# Substitutions in a minibinder against a NUDIX domain-containing protein

The target is a NUDIX domain-containing protein.

Target sequence: MPTPPLLGAGVIVPSTDGRHVLIGRRTTPGEPPTWSLPGGKVDQPGESFEQAAARELAEETGLQLPAAEMRVLAMLLDHATGRARLTAAVLAPPSDAPARNLEPHNCAGWERVPVGALPTPMFLPSGLVLASWLPSAPFPLDGAFRYPVG

Starting minibinder sequence: RRTRREDEEDAELIVKVFRIMKNEPEKARRILFALFARLLGPDATAEDIAERVRKVEERAREVLSDEDYEVFDRVMRAIERER

Predicted complex (target, then binder):
């Protein structure tokens, strides 16, 4: 049986003043530690990219932001893992609500970081997602492909 | 140079994206066209393209309802004409 393709969403949660964004320390086993956005696979029946973003955000952080207020900015295709990986860049409504660390096996915690000082190294899909929102973000496409949704 | 497994994985991806975007068929068409083009590569022959379309349509028939397949078929025909 072929391995299912990677189809996911990365979620941008800006602070209400737009000066910070929610970022976590990704600690996935078998990979070097990186920073990442909240997010995950689009894998529930009938689920939209916006619904997956809201669900993953809630599961990882406890933030309850409505899917109806999420906006897909772009689709990002990369092959860094050796197979196609498609990631929706999803912009959430701004929120200053506290994030909890609800999946500590995969994450060391969530922080609001200044948009002018995004941390490195960044998990590749998260960096591509951030660059869809902040053109000045220091995350080049590096062979990935971006499809604006507009 | 494409393996049978890679073709099946690509077909699965294309159909999944369609299912997610089926209520926005104009956007679905644009995204799927770009995905087909990128996944096939610049050196794809007419035979390569036809085989990829056939595999995508087979997977779509397996997993989509009749109603959704009608929408899928319209999107696929629109992609063909855009070429």
């Amino acid at each position: 049986m072929p391995t299912p393709p990677l189809l996911g969403a990365g979620v941008i949660v800006p602070s209400t003043d737009g000066r910070h964004v929610l970022i976590g320390r990704r600690t996935t086993p078998g990979e070097p530690p990186t920073w990442s956005l909240p997010g995950g696979k689009v894998d529930q029946p009938g689920e939209s990219f916006e619904q997956a973003a809201a669900r993953e955000l809630a599961e990882e952080t406890g933030l309850q932001l409505p899917a109806a207020e999420m906006r897909v900015l772009a689709m990002l295709l990369d092959h860094a893992t050796g197979r196609a990986r498609l990631t929706a860049a999803v912009l959430a409504p701004p929120s200053d609500a506290p994030a909890r660390n609800l999946e500590p096996h995969n994450c060391a915690g969530w922080e609001r970081v200044p948009v002018g000082a995004l941390p490195t190294p960044m998990f590749l899909p998260s960096g591509l997602v951030l660059a869809s929102w902040l053109p000045s973000a220091p995350f080049p496409l590096d062979g990935a492909f971006r499809y604006p949704v507009g | 140079r494409r393996t049978r497994r890679e073709d099946e994985e690509d077909a699965e991806l294309i159909v999944k994206v369609f299912r997610i975007m089926k209520n926005e068929p104009e956007k679905a068409r644009r995204i799927l066209f770009a995905l087909f083009a990128r996944l096939l590569g610049p050196d794809a022959t007419a035979e390569d393209i036809a085989e990829r379309v056939r595999k995508v349509e087979e997977r779509a028939r397996e997993v989509l309802s009749d109603e959704d397949y009608e929408v899928f078929d319209r999107v696929m025909r629109a992609i063909e004409r855009e070429r």

All structures and outcomes here are computed predictions, and none has been confirmed by experiment.

## E12A

Problem: The starting design is the first parent, the design to beat. What happens when its helix 1 glutamate E12 becomes alanine?

Solution: E12A ranks lower, so the parent stays. Binder E12 rests against P5, in a target loop, while alanine only grazes it. The carbon portion of glutamate probably gives the proline ring a surface that a methyl group is too short to supply.

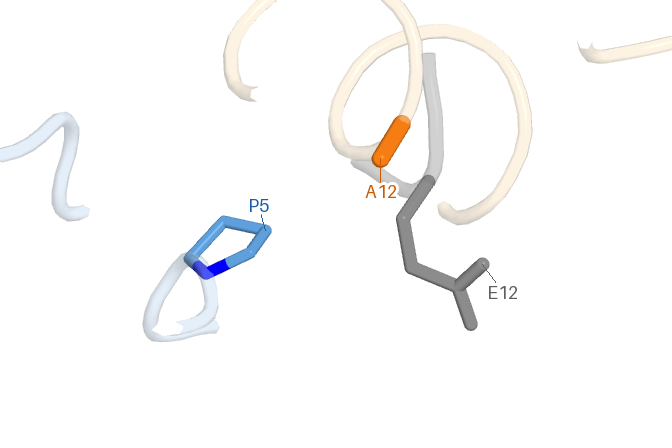
E12A beside target P5, with the old side chain in gray, the new one in orange and the target's residues in blue. In every panel, a dashed line is a polar contact in that particular model; some don't hold up in repeat predictions, and the text doesn't count them.

## K27S

Problem: How does the design fare with serine replacing lysine K27 in binder helix 2?

Solution: It ranks lower than the parent, and K27S is dropped. The lysine lies against V149 in a loop at the target's C-terminus. The serine design cannot be placed reliably on the target, so any loss of that contact is an inference.

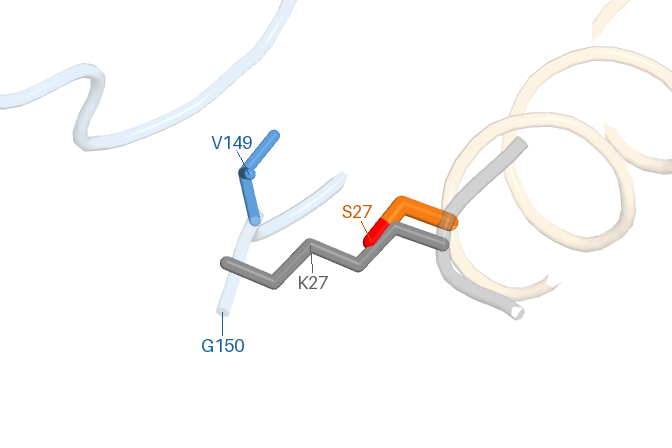
K27S with target V149 and G150.

## M21F

Problem: Methionine M21 in binder helix 1 becomes phenylalanine. Where does this design rank?

Solution: M21F ranks far lower and is discarded. Methionine meets F49 on a target helix, whereas the phenylalanine design has no dependable predicted arrangement. Aromatic rings can pair well, but a rigid ring may be too bulky for the space that flexible methionine occupies here.

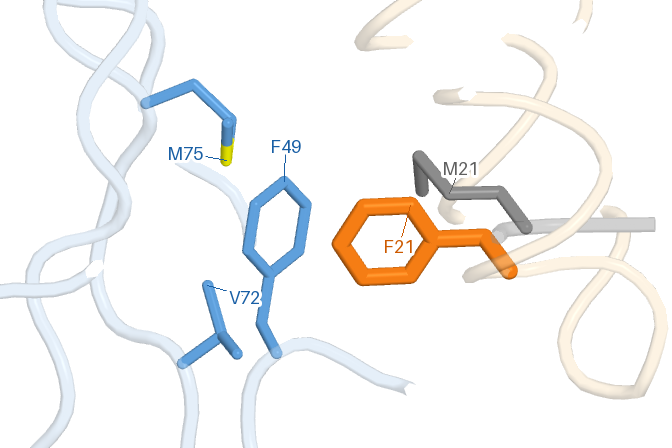
M21F with target F49, V72 and M75.

## K27N

Problem: What is the effect of asparagine at binder position 27, in helix 2?

Solution: K27N ranks far lower, so lysine remains. The parent's contact with target V149 gives way to an uncertain placement of the binder. Asparagine, like serine, lacks both the reach and the positive charge of lysine, and either could matter. The contacts do not explain why its penalty is larger.

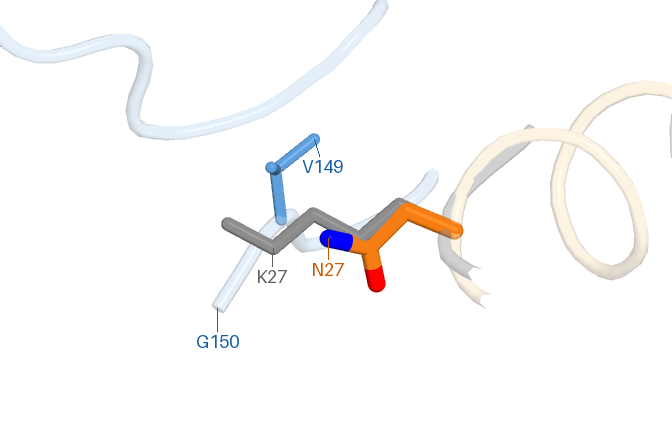
K27N, overlaid on the parent's pose, with target V149 and G150.

## L13I

Problem: Leucine L13 in binder helix 1 is exchanged for its isomer, isoleucine. How do the designs compare?

Solution: The L13I design ranks lower and is set aside. Leucine contacts target P5 and the strand residue L86, while the position of isoleucine is unresolved. Both are hydrophobic and equal in size, which suggests that shape matters: isoleucine branches next to the backbone and may fit this spot less easily.

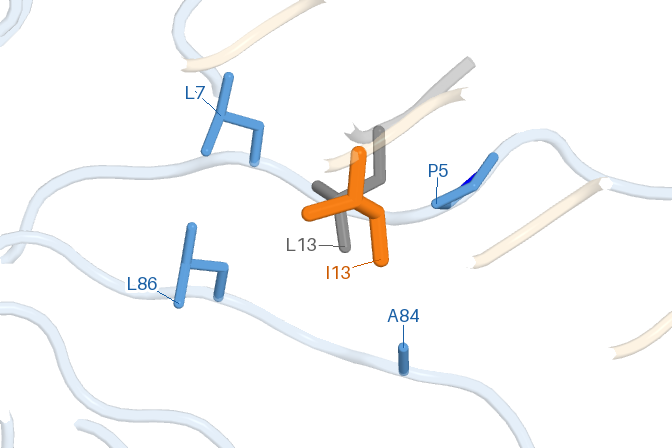
L13I with target P5, L7, A84 and L86.

## L39V

Problem: What follows when valine replaces leucine L39 in binder helix 2?

Solution: The result is a lower rank, and leucine is retained. Binder L39 only brushes target H79, and the valine design yields no trustworthy geometry, so the contacts explain little. Valine's shorter reach or its weaker preference for helices could be responsible.

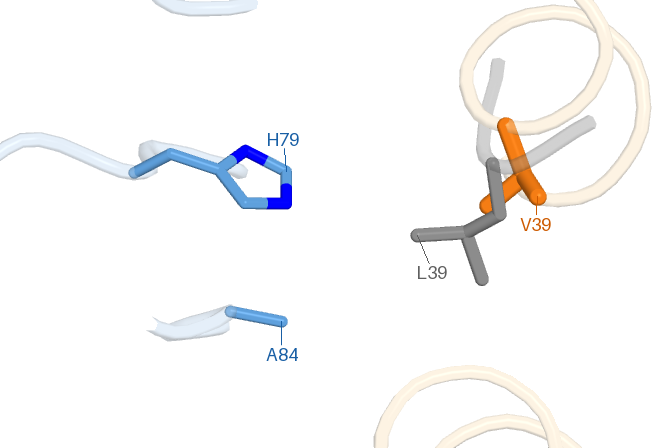
L39V with target H79 and A84.

## L13A

Problem: Where does the design stand with alanine at position 13 of binder helix 1?

Solution: L13A ranks far lower, leaving the parent in place. Leucine reaches target P5 and L86, but with alanine the prediction settles on no clear complex. Losing most of the side chain probably leaves this nonpolar patch uncovered, a larger disturbance than reshaping it to isoleucine.

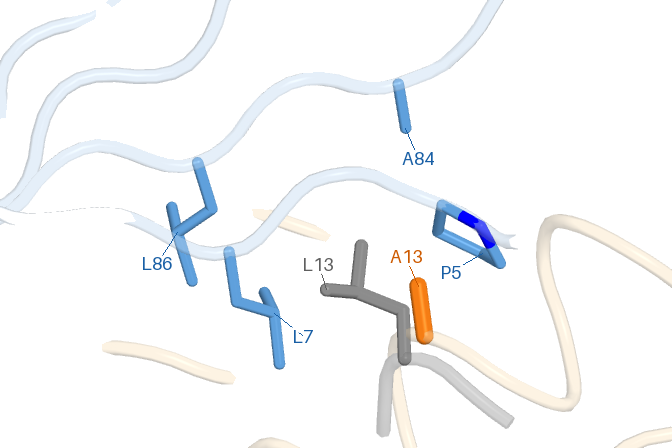
L13A with target P5, L7, A84 and L86.

## M21V

Problem: How does valine compare with methionine at position 21 of binder helix 1?

Solution: M21V ranks about level with the parent and is not adopted. Valine keeps the contact that methionine makes with target F49. Taken with M21F, this suggests that a modest nonpolar side chain is enough here and that a large ring is hard to accommodate.

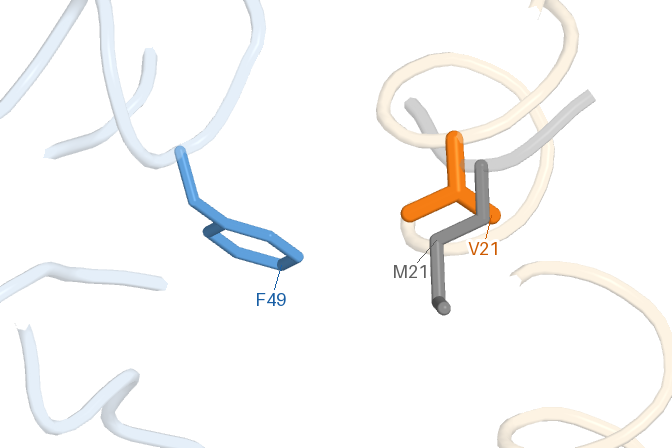
M21V with target F49.

## R38N

Problem: Arginine R38 in binder helix 2 becomes asparagine. What is the outcome?

Solution: With R38N the design ranks lower, so arginine stays. It lies against F145 on a target strand, and its long chain and flat guanidinium group suit an aromatic neighbor. Asparagine may fall short of the ring, although its placement is too uncertain to show this.

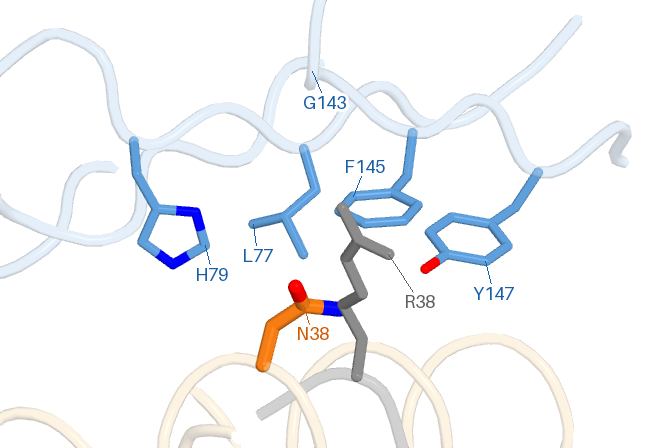
R38N with target L77, H79, G143, F145 and Y147.

## A34W

Problem: What happens when tryptophan replaces alanine A34 in binder helix 2?

Solution: A34W ranks far higher and becomes the parent. Alanine contacts only target Y147. Tryptophan keeps that partner and extends across M75, L77, L86, F145 and R146, all on target strands. Its broad indole ring probably fills a largely hydrophobic space that alanine leaves open.

Nearby contacts shift too. Binder L13 gains target L7, binder I31 gains target Y147, and binder L35 trades target Y147 for L77. The benefit may therefore include a closer fit of both helices.

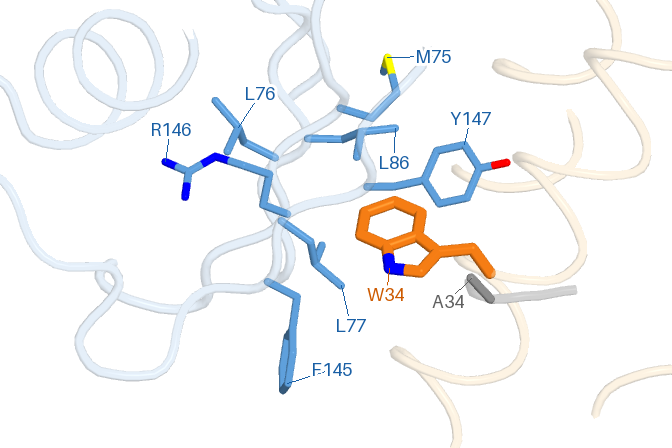
A34W with target M75, L76, L77, L86, F145, R146 and Y147.

## A46E

Problem: In the parent carrying A34W, alanine A46 of helix 3 becomes glutamate. How does it fare?

Solution: The rank is essentially unchanged, and A46E is not kept. Neither residue has a lasting contact with the target, which probably explains why the added charge is tolerated. Elsewhere, binder K16 settles against target L7 without evident benefit.

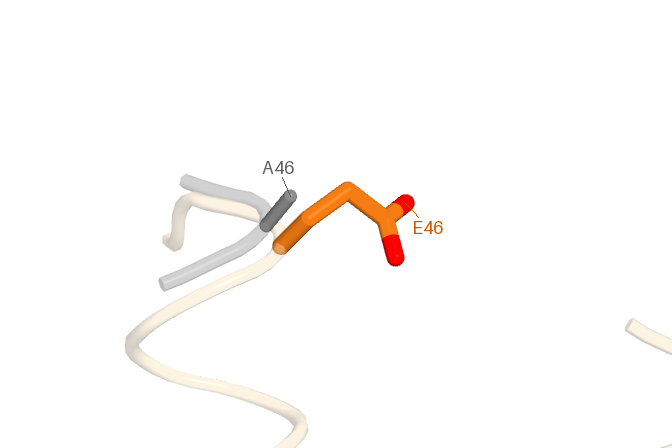
A46E, with no target residue near enough to be drawn.

## R30I

Problem: What does exchanging arginine R30 for isoleucine do in binder helix 2?

Solution: R30I ranks far lower and is rejected. Arginine makes only glancing contact with target Y147, and the isoleucine design cannot be positioned with confidence. So light a contact does not explain so large a drop. One possibility is that a nonpolar, beta-branched residue unsettles the helix that carries binder W34.

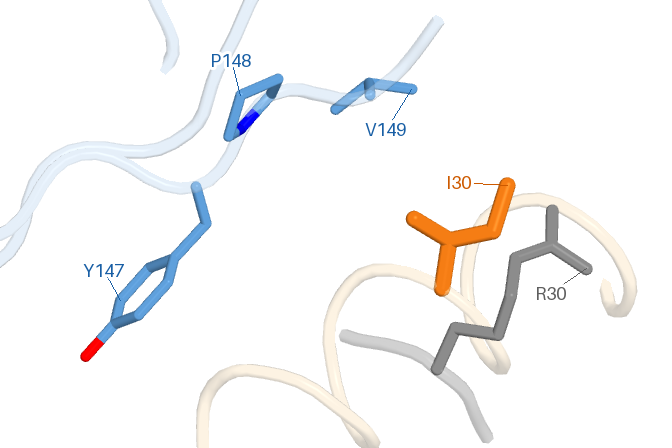
R30I with target Y147, P148 and V149.

## K27M

Problem: Methionine takes the place of K27 in binder helix 2. Where does the design rank?

Solution: Far lower than the parent, so K27M is dropped. In this parent lysine just skims target V149, and the methionine design has no reliable placement. Methionine is similarly long but uncharged. Since serine and asparagine also remove the charge and rank lower, the charge may matter, though no salt bridge is seen to support this.

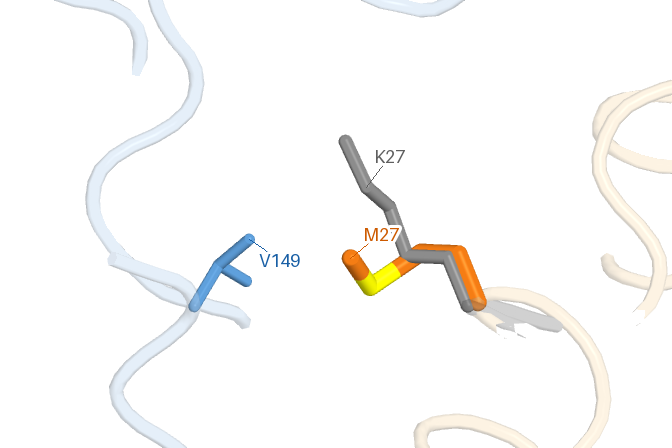
K27M, overlaid on the parent's pose, with target V149.

## L39P

Problem: How does the design respond to proline at position 39 of binder helix 2?

Solution: L39P ranks far lower, and the parent stands. Binder L39 now sits against target L77, while the proline design gives no clear arrangement. Proline lacks the backbone amide hydrogen used in helical hydrogen bonds. Like valine, it is shorter than leucine and less suited to a helix, so both shape and packing may suffer.

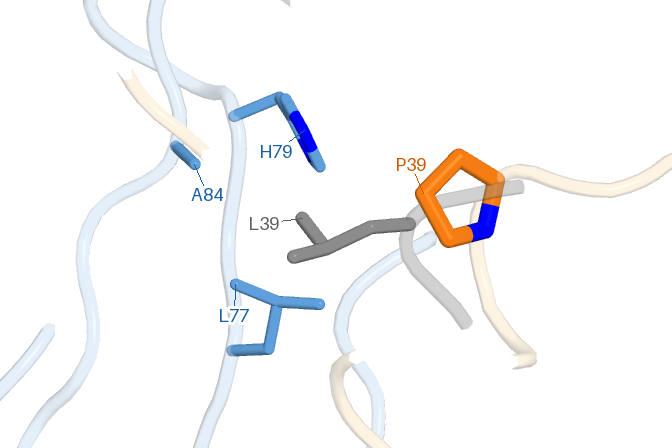
L39P, overlaid on the parent's pose, with target L77, H79 and A84.

## K16G

Problem: Lysine K16 in binder helix 1 becomes glycine. What is the effect?

Solution: K16G ranks higher and is carried forward with A34W. In the parent, lysine only brushes target P4 and L7, and glycine retains a faint contact with L7. Elsewhere, binder R38 gains target L77, while binder E24 comes near the like-charged target E50.

Glycine usually destabilizes helices, but removing a long, lightly used side chain may let the binder settle more favorably, despite the closer negative charges.

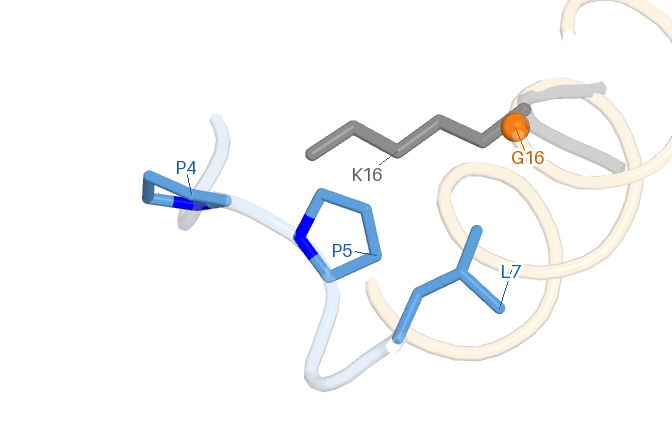
K16G with target P4, P5 and L7.

## D10L

Problem: In the K16G/A34W parent, what follows when leucine replaces aspartate D10 of helix 1?

Solution: The design ranks lower, so aspartate is kept. Binder D10 lightly touches A84 in a target loop. Leucine finds no consistent partner, and binder V17 loses its contact with target L7. The added hydrophobic group apparently covers nothing on the target and may shift helix 1.

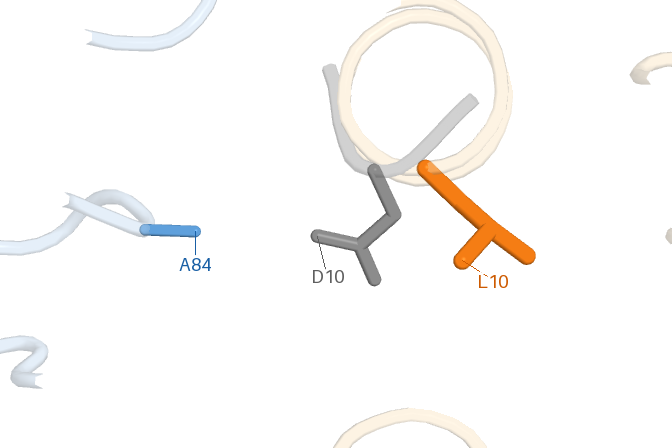
D10L with target A84.

## R1G

Problem: How does the design fare when R1, in the binder's N-terminal loop, becomes glycine?

Solution: R1G ranks about the same and is not carried forward. Neither arginine nor glycine stays in contact with the target, so this terminal side chain seems to contribute little to the interface.

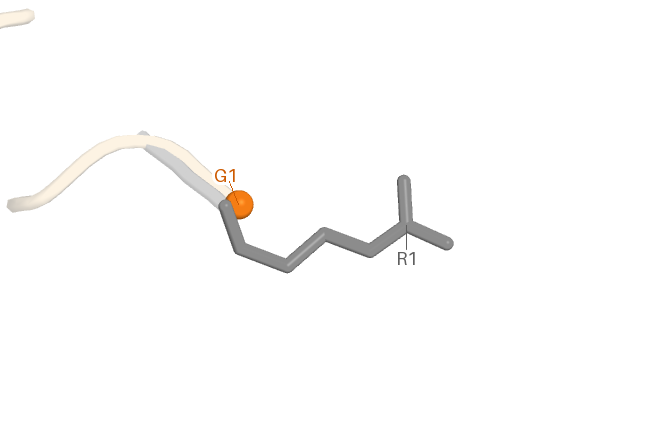
R1G, with no target residue close enough to show.

## R52L

Problem: Arginine R52 in binder helix 3 is replaced by leucine. How do the designs compare?

Solution: R52L ranks higher and joins the parent. Neither residue makes a persistent target contact, so the effect is presumably indirect. Binder E24 is no longer close to target E50, which could ease repulsion between the glutamates. That reading is tentative, because K16G ranks higher while bringing the same pair together.

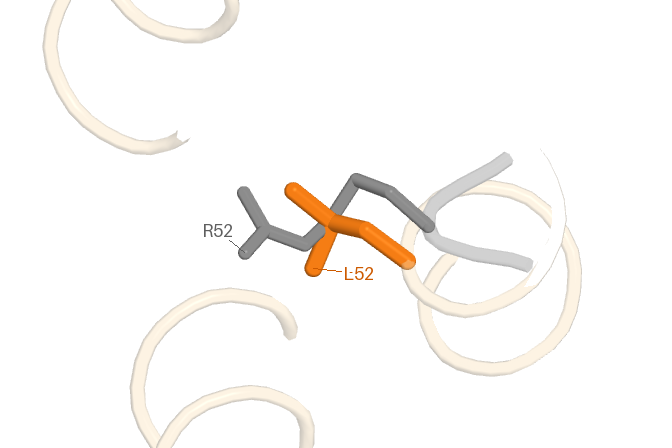
R52L, with no target residue within drawing range.

## L13M

Problem: In the K16G/A34W/R52L parent, what happens with methionine at position 13 of helix 1?

Solution: L13M roughly ties with the parent, and leucine stays. Leucine contacts target P5, L7 and L86, whereas methionine keeps L7 and L86 and exchanges P5 for A84 and R85. Binder K27 also gains target V149.

However, binder E9 loses its packing and salt bridge with target R83, binder V17 loses target L7, and binder E24 again approaches target E50. The gains and losses appear to cancel.

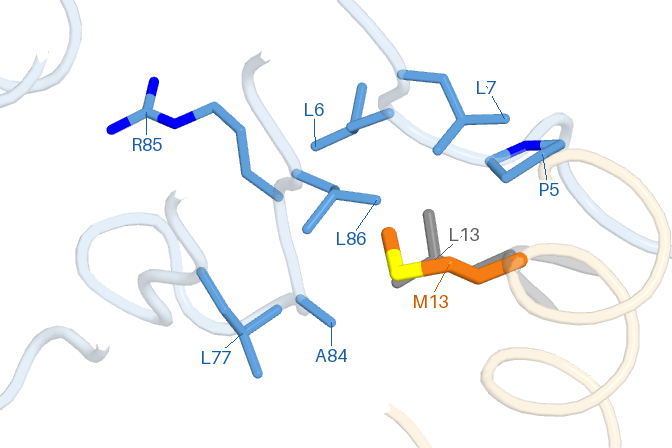
L13M with target P5, L6, L7, L77, A84, R85 and L86.

## K16G/A34W/R52L

The best design overall carries K16G/A34W/R52L. It ranks far higher than the start, and its interface is predicted with confidence.

Final sequence: RRTRREDEEDAELIVGVFRIMKNEPEKARRILFWLFARLLGPDATAEDIAELVRKVEERAREVLSDEDYEVFDRVMRAIERER

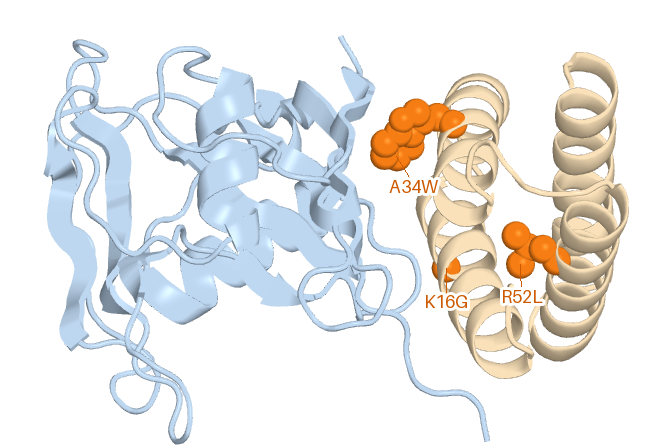
The final complex, with the target in pale blue, the binder in pale orange and the K16G/A34W/R52L positions as orange spheres.

## What this target wants from a binder

The predictions favor a binder that covers the nonpolar face of the target's strands. On binder helix 2, tryptophan at position 34 gives the largest gain, spanning target M75, L77, L86 and F145 through Y147. Aliphatic binder residues surround it: I31 meets target M75 and Y147, L35 meets target L77 and L86, and L39 meets target L77. The long side chain of binder R38 covers target F145.

On binder helix 1, position 13 favors leucine or methionine, both sizeable, hydrophobic and unbranched near the backbone, against target L7 and L86. Position 21 accepts methionine or valine against target F49, and glutamate outranks alanine at position 12, beside target P5. In the final model, binder V17 and I20 also contact target L7, with I20 reaching target V42, S48 and F49, and binder E9 forms a salt bridge with target R83. No substitution tests those binder positions directly.

Glycine at binder position 16 and leucine at 52 are favored as well, probably for indirect reasons that may not transfer to another scaffold.

The predictions disfavor alanine or isoleucine at binder position 13, phenylalanine at 21, asparagine at 38, and valine or proline at 39. They also favor keeping the binder's charged D10, K27 and R30: every uncharged replacement tried there ranks lower, even where the original contact with the target is slight.